Side-chain replacements in a nanobody modelled against a BrnT family toxin

The surface covered by the binder in this study combined strand, helix and loop segments of a BrnT family toxin from Alphaproteobacteria, possibly a single domain of that protein. Nothing was tested at the bench, and all structures and effects on binding were computed.

Target sequence: MAEWDREKNRSNQAKHGVAFEDFERFNWEFAACFDIQCVDGEEREVWIGPIDDTLHVAVLTMRDDIERLISLRRATSREVELWRREF

Starting nanobody sequence: QVQLVESGGGVVQAGGSLRLSCAASGSIRRINEMAWYRQAPGNVRRLVAAIKKIERSANYEDSVRGRFTISRDNAENTVSLQMNSLKPEDTAIYYCNVETRTLFTGRESDSWGQGTQVTVSS

Backbone model:
Amino acid sequence: MAEWDREKNRSNQAKHGVAFEDFERFNWEFAACFDIQCVDGEEREVWIGPIDDTLHVAVLTMRDDIERLISLRRATSREVELWRREF
Amino acid sequence: QVQLVESGGGVVQAGGSLRLSCAASGSIRRINEMAWYRQAPGNVRRLVAAIKKIERSANYEDSVRGRFTISRDNAENTVSLQMNSLKPEDTAIYYCNVETRTLFTGRESDSWGQGTQVTVSS
């Protein structure tokens, strides 16, 4: 399971209204990777998938073989449409 | 990256069966397609069978259709190739292959196993 920084969770809630704890219900069976980014030499994967009945976008990085959650937000309408082409 | 561990190759008489197995580990969530290829001496590596994650549709080379079955075990990220009614022409090194992709860029990379020898004697 992914880990996270407590302060990142607080800032994410302030910015997006979503707690990182919700990611524990992220449904990987219906998730797809949108993009892979490199930020300051660190690779980040951008995933879209459902939490309960609502699609979310999660940004993850790998540190010491542990996935870390960097950002979590609800998907936009455009992102939902792109996800539907795959599912 | 994705790491692949193959097993199940060997020597069998014509008409016999073998089951190849390939376990994937690492960045397995981005796997789009798992496949088996083979290379006979003096020939290029050619697709034998492939299976996609989402549609679970299988694709086969004509010469193996009806004799070989590719399957995927979702729980263990394992692809298998059941090979029945084997012929001497099936003799080759068999390679496991995994393709990853993203939604926008499509195919991203391939990973290959080390290969496992299959020898079918008359």
């Amino acid at each position: 399971m992914a880990e996270w920084d407590r302060e990142k969770n607080r800032s994410n809630q302030a910015k997006h209204g979503v707690a990182f704890e919700d990611f524990e219900r992220f449904n990987w069976e219906f998730a797809a990777c949108f993009d892979i980014q490199c930020v300051d030499g660190e690779e980040r994967e951008v995933w879209i998938g459902p939490i309960d009945d609502t699609l979310h976008v999660a940004v993850l990085t790998m540190r010491d073989d542990i996935e870390r959650l960097i950002s979590l937000r609800r998907a936009t309408s455009r992102e939902v449409e792109l996800w539907r082409r795959e599912f | 990256q994705v790491q692949l561990v193959e097993s199940g190759g060997g020597v069998v008489q014509a008409g016999g069966s073998l089951r190849l197995s390939c376990a994937a580990s690492g960045s397995i969530r981005r796997i789009n397609e798992m496949a088996w290829y083979r290379q006979a001496p003096g020939n290029v590596r050619r697709l034998v069978a492939a299976i996609k994650k989402i549609e679970r549709s299988a694709n086969y080379e004509d010469s193996v259709r009806g004799r070989f079955t590719i399957s995927r075990d979702n729980a263990e990220n394992t692809v298998s190739l059941q090979m029945n009614s084997l012929k001497p022409e099936d003799t080759a090194i068999y390679y496991c292959n995994v393709e990853t992709r993203t939604l926008f860029t499509g195919r991203e990379s391939d990973s290959w196993g080390q290969g496992t020898q299959v020898t079918v004697s008359s």

Residues were numbered sequentially along each chain, without an antibody numbering scheme. Each trial made one replacement in the working design, the best binder up to that point.

Trial 1 made R29K in the binder's CDR1. The starting design could not be placed reliably on the target, so the arginine had no known contacts. The replacement was predicted to reduce binding. Lysine kept the positive charge, but the placement remained uncertain and offered no structural explanation.

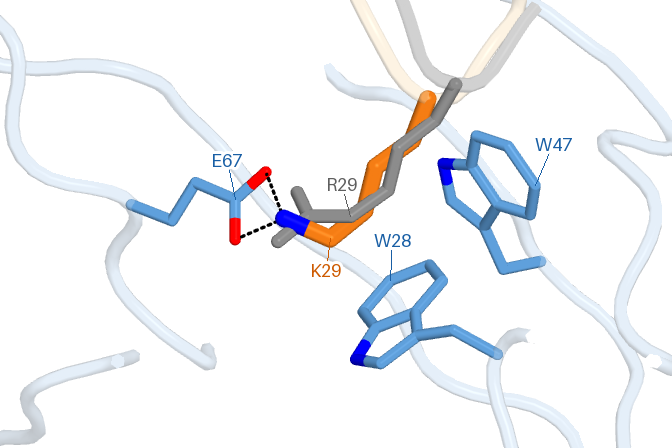
R29K beside target W28, W47 and E67, with the old side chain in gray, the new one in orange and target residues in blue. In every panel, a dashed line is a polar contact in that particular model; the description keeps to bonds found in a majority of the models.

Trial 2 made F104M in CDR3, where the phenylalanine likewise had no established partners. The binder was predicted to bind more tightly, and this variant became the working design. The complex was now well defined, with M104 lying against target F34 and D35 and forming a backbone hydrogen bond with F34. Flexible methionine may have settled more easily along this strand.

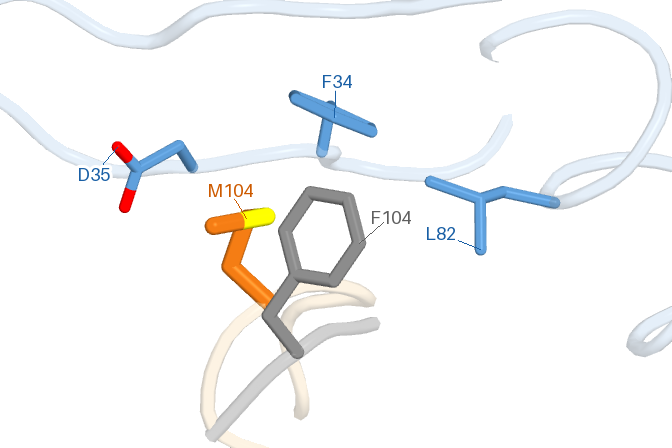
F104M with target F34, D35 and L82.

Trial 3 made L103G in CDR3. The leucine had rested on target A32, F34 and E86, with main-chain hydrogen bonds to C33 and F34. The modelled interface bound far worse, and no dependable pose remained. Glycine probably both removed a hydrophobic anchor and loosened the backbone that paired with the strand.

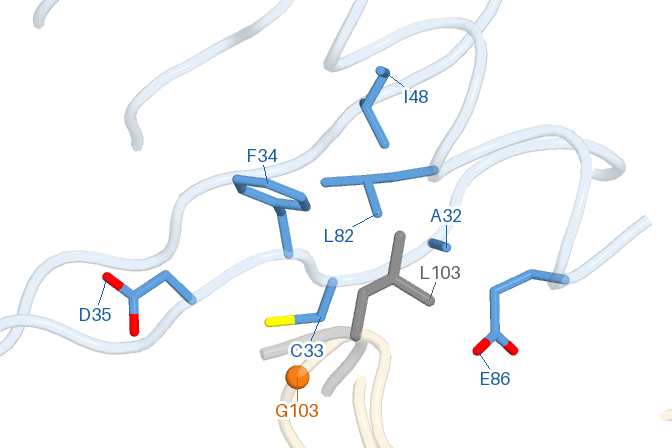
L103G with target residues including A32, C33, F34 and E86.

Trial 4 made M104L, replacing the methionine that lay on target F34 and D35. The binder's predicted hold was essentially unchanged, and methionine was retained. Leucine reproduced the packing and the backbone bond to F34, suggesting some freedom in side-chain shape.

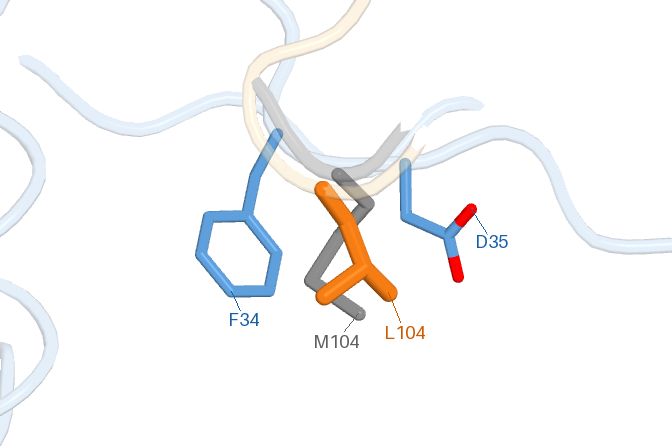
M104L with target F34 and D35.

Trial 5 made T102V in CDR3, where threonine touched target C33, D35 and I36. Predicted binding was preserved without clear gain, so threonine stayed. The similarly shaped valine met D35 and I36 but not C33, and binder L103 lost its backbone bond to target F34. Better nonpolar contact may have offset these losses.

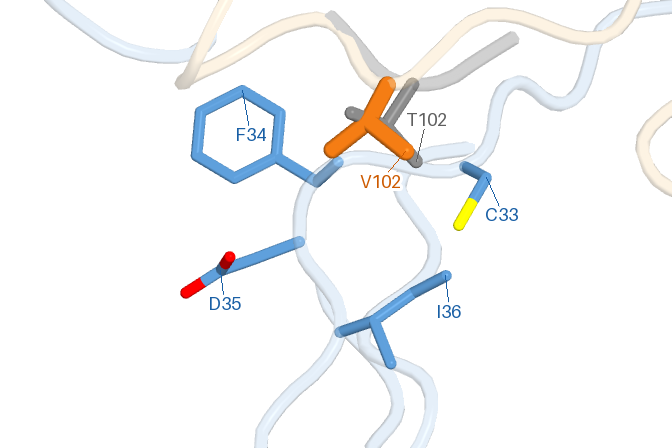
T102V with target C33, F34, D35 and I36.

Trial 6 made E108L at a CDR3 glutamate that only grazed target I36. The change was predicted to reduce binding, and the binder's position became uncertain. So marginal a contact did not explain the loss, although a largely exposed site might prefer a polar residue.

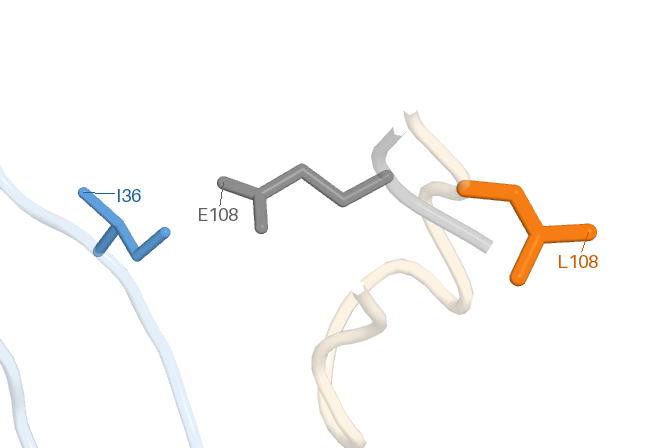
E108L with target I36.

Trial 7 made L103F, enlarging the leucine that sat against target A32, F34 and E86. The binder appeared in the prediction to bind less tightly, and could no longer be placed with confidence. Taken with the glycine result, this suggested that the site required a hydrophobic group of a particular size and shape.

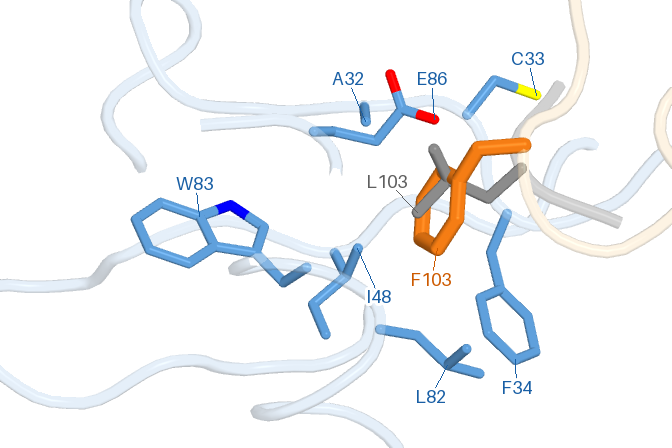
L103F with target residues including A32, F34, L82 and E86.

Trial 8 made E55S in CDR2, at a glutamate with no persistent target contact. The computed interface bound far better, and the replacement joined F104M in the working design. S55 formed a backbone hydrogen bond with the target's terminal F87, binder N32 and K52 closed against that residue, and binder K53 bonded to the backbone of target W28. Binder L103 and M104 gave up packing on target A32 and F34, respectively. A small, neutral side chain probably let CDR2 approach the target's negatively charged C-terminus.

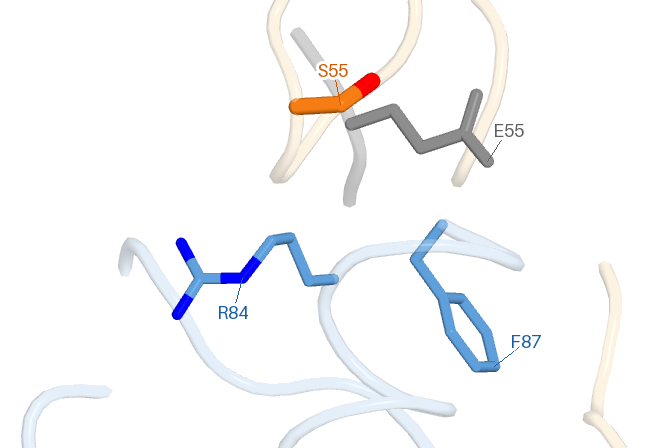
E55S with target R84 and F87, the old binder laid onto the new pose.

Trial 9 made S55N at the serine whose backbone now bonded to target F87. The binder's predicted hold was much weaker. Asparagine made no lasting contact, binder N32 and K52 left F87, and binder K53 lost its bond to target A31. Since asparagine is neutral, the benefit of serine probably depended on small size and not merely on removal of charge.

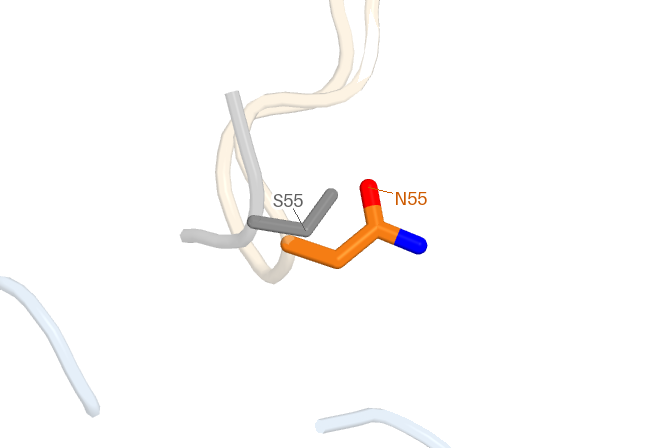
S55N, with the old binder laid onto the new pose and no target residue near enough to be drawn.

Trial 10 made I54S in CDR2. The isoleucine had nestled against target F30, W83 and F87, with a backbone bond to F87. Predicted binding was severely impaired. Serine touched E86 and F87 and bonded to the E86 backbone, but no longer reached F30 or W83, while binder N32 and K52 again left F87. The new polar contact apparently could not compensate for vacating an aromatic cluster.

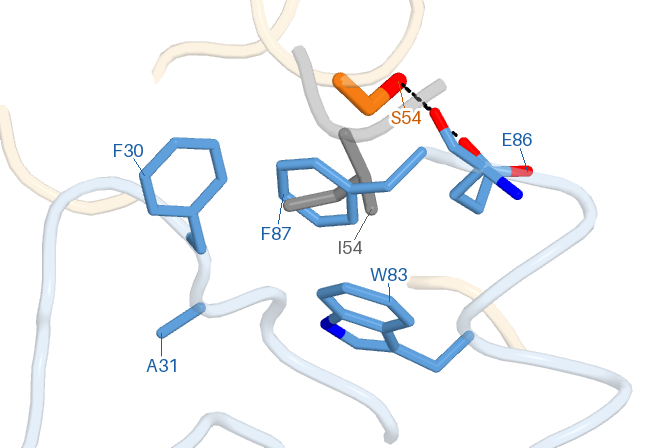
I54S with target residues including F30, W83, E86 and F87.

Trial 11 returned to T102V, now alongside E55S, with the threonine touching target C33 and I36. The replacement was predicted to improve binding and was carried forward. Valine kept these contacts and added D35. A methyl in place of the hydroxyl plausibly suited this partly nonpolar patch, and the contrast with trial 5 indicated that its value depended on the rest of the interface.

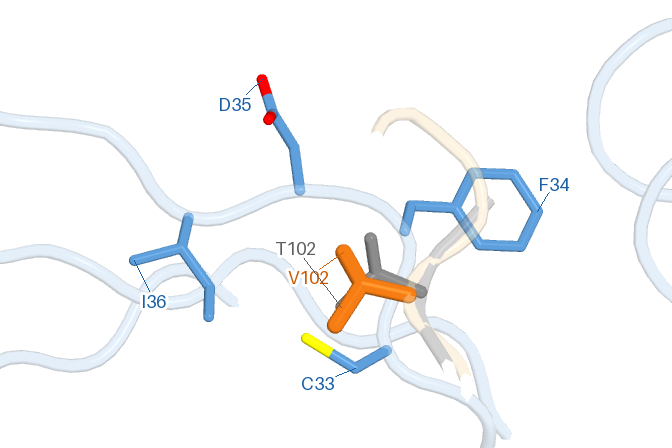
T102V in the design carrying E55S, with target C33, F34, D35 and I36.

Trial 12 made I54L, exchanging the isoleucine among target F30, W83 and F87 for its isomer. The binder was expected to bind less tightly. Leucine contacted F30, E86 and F87 but lost W83 and the backbone bond to F87. Binder R56 gained a salt bridge with target E29, yet binder N32 and K52 lost their packing on F87. The cluster seemed to need the shape of isoleucine as well as its hydrophobicity.

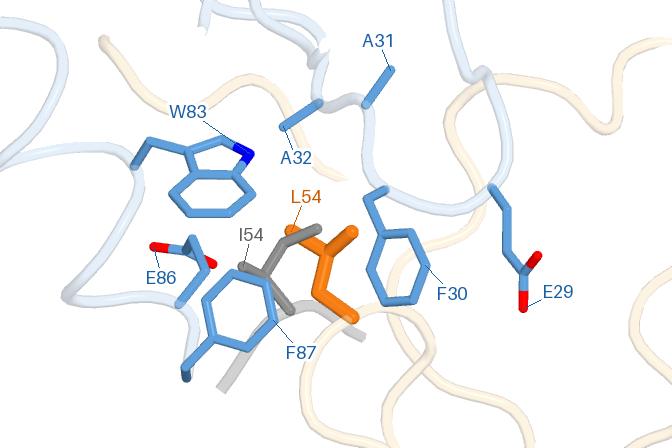
I54L with target residues including F30, W83, E86 and F87.

Trial 13 made L103N. By this stage the leucine packed against target F34, L82, E86 and F87, with backbone bonds to C33 and F34. The modelled interface bound much worse. Asparagine merely brushed the site, and although neighboring binder residues found new contacts, binder R101 lost its salt bridge with target E86. A polar amide was presumably ill suited to this largely hydrophobic site, despite its similar size.

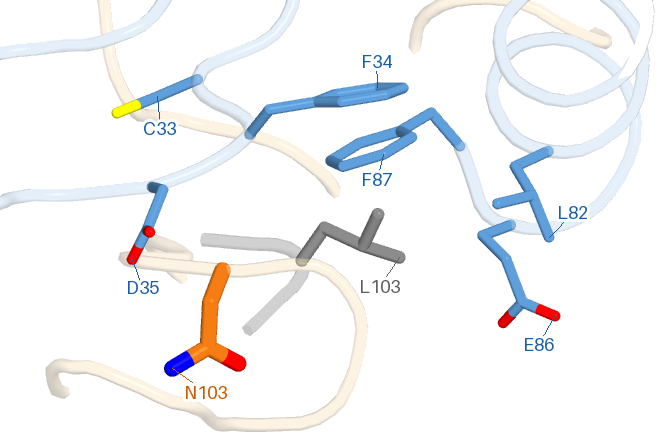
L103N with target C33, F34, D35, L82, E86 and F87.

Trial 14 made N32Y in CDR1, where asparagine leaned on target F87. The binder's computed hold was far weaker. Tyrosine still touched F87, but binder K52 lost its packing there, binder I54 lost its backbone bond to it, and framework N74 lost its bond to target E29. The large ring may have crowded the loops gathered around the terminus.

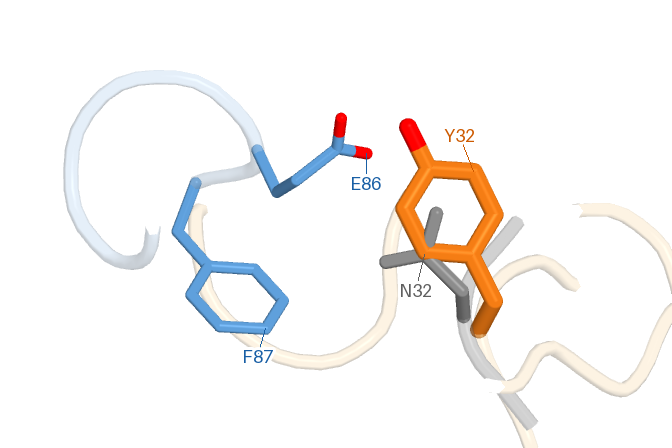
N32Y with target E86 and F87.

Trial 15 made M104Y at the methionine that touched target D35 and bonded to the F34 backbone. Predicted binding was preserved, and methionine was kept. Tyrosine maintained these interactions and added packing on F34. Its tolerance suggested that the backbone mattered most here, and that ring bulk alone could not explain the earlier disadvantage of phenylalanine.

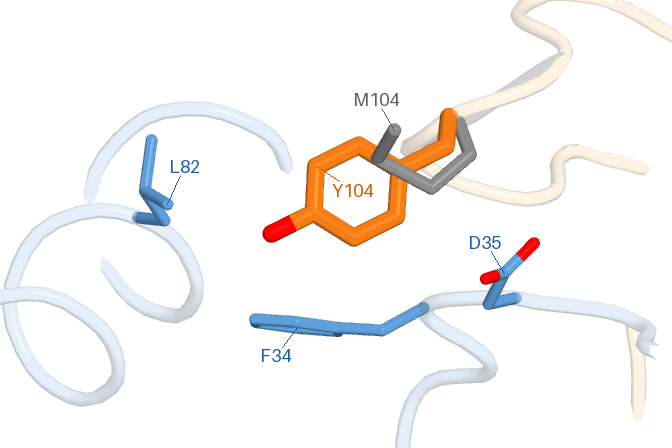
M104Y with target F34, D35 and L82.

Trial 16 made R56S at a CDR2 arginine that scarcely reached target F30. The change was predicted to reduce binding sharply. Serine had no stable contact, binder N32 and K52 left target F87, and binder K53 lost its bond to target W28. Direct contacts did not account for so large an effect, though attraction to the acidic surface may have contributed.

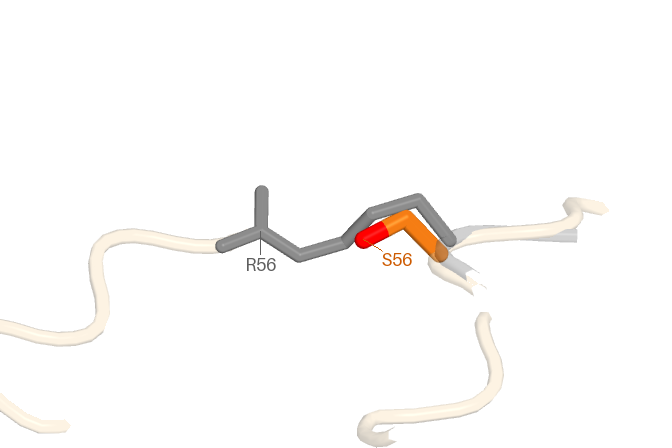
R56S, with the old binder laid onto the new pose and no target residue near enough to be drawn.

Trial 17 made N32D, adding a charge to the asparagine that rested on target F87. The binder was predicted to bind much less tightly. The pose shifted, aspartate made no consistent contact, binder K52 left F87, and binder K53 lost its bonds to target W28 and A31. Repulsion from target E86 and the terminal carboxylate was a plausible cause. With the tyrosine result, this pointed to a need for a compact, neutral residue.

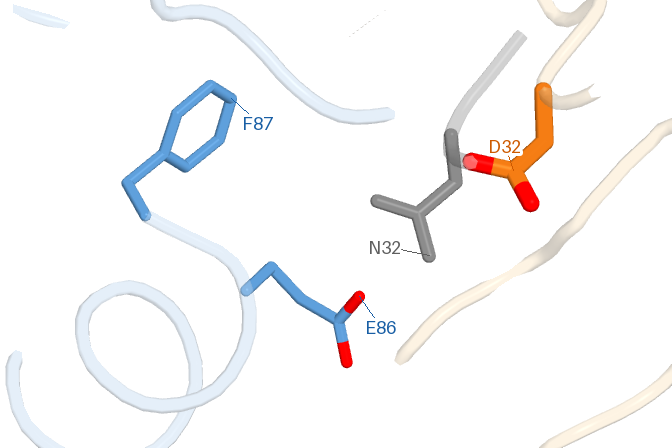
N32D with target E86 and F87.

Trial 18 made R29G. The arginine now lay against target W28 and W47 and formed a salt bridge with E67. The computed interface bound far worse, and no reliable pose was found. The flat, charged guanidinium group probably served the tryptophans and the carboxylate together, a role glycine could not fill and lysine might fill less well.

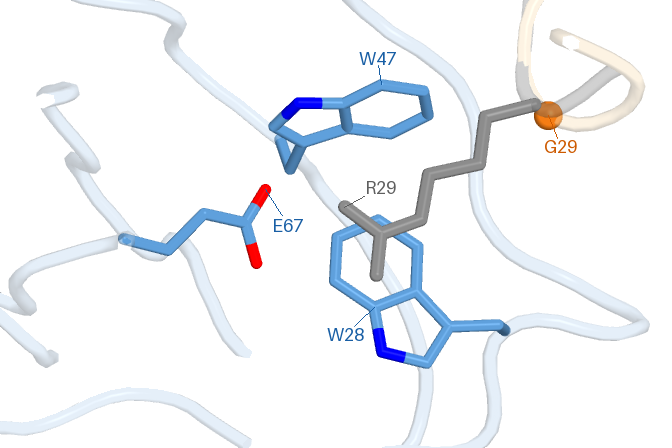
R29G with target W28, W47 and E67, the variant laid onto the earlier design's pose.

The best design overall was F104M+E55S+T102V. It had a confidently modelled interface and was predicted to bind far better than the starting nanobody.

Final sequence: QVQLVESGGGVVQAGGSLRLSCAASGSIRRINEMAWYRQAPGNVRRLVAAIKKISRSANYEDSVRGRFTISRDNAENTVSLQMNSLKPEDTAIYYCNVETRVLMTGRESDSWGQGTQVTVSS

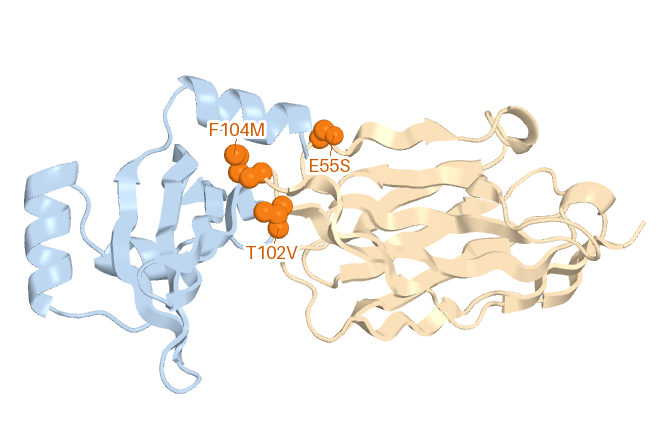
The final complex, with the target in pale blue, the binder in pale orange and side chains that differ from the start as orange spheres.

The predictions favored a binder that paired with the target's strand at C33 and F34 while enclosing its terminal F87. In CDR3, this meant leucine at 103, valine at 102 once S55 was present, and methionine at 104, where leucine and tyrosine were also tolerated. In CDR2, they favored isoleucine at 54 against the aromatic cluster and a small serine at 55. In CDR1, they favored neutral asparagine at 32 and arginine at 29 against the target's tryptophans and E67. Binder R30 and R101 also formed salt bridges, with target E45 and E86 respectively, but were never varied.

The changes to avoid, on these predictions, were added bulk or negative charge at binder positions 32 and 55, and smaller, polar or differently shaped residues at 54 and 103. Sparse contact was no guarantee that a position was free to change, since replacing binder R56 or E108 also weakened predicted binding.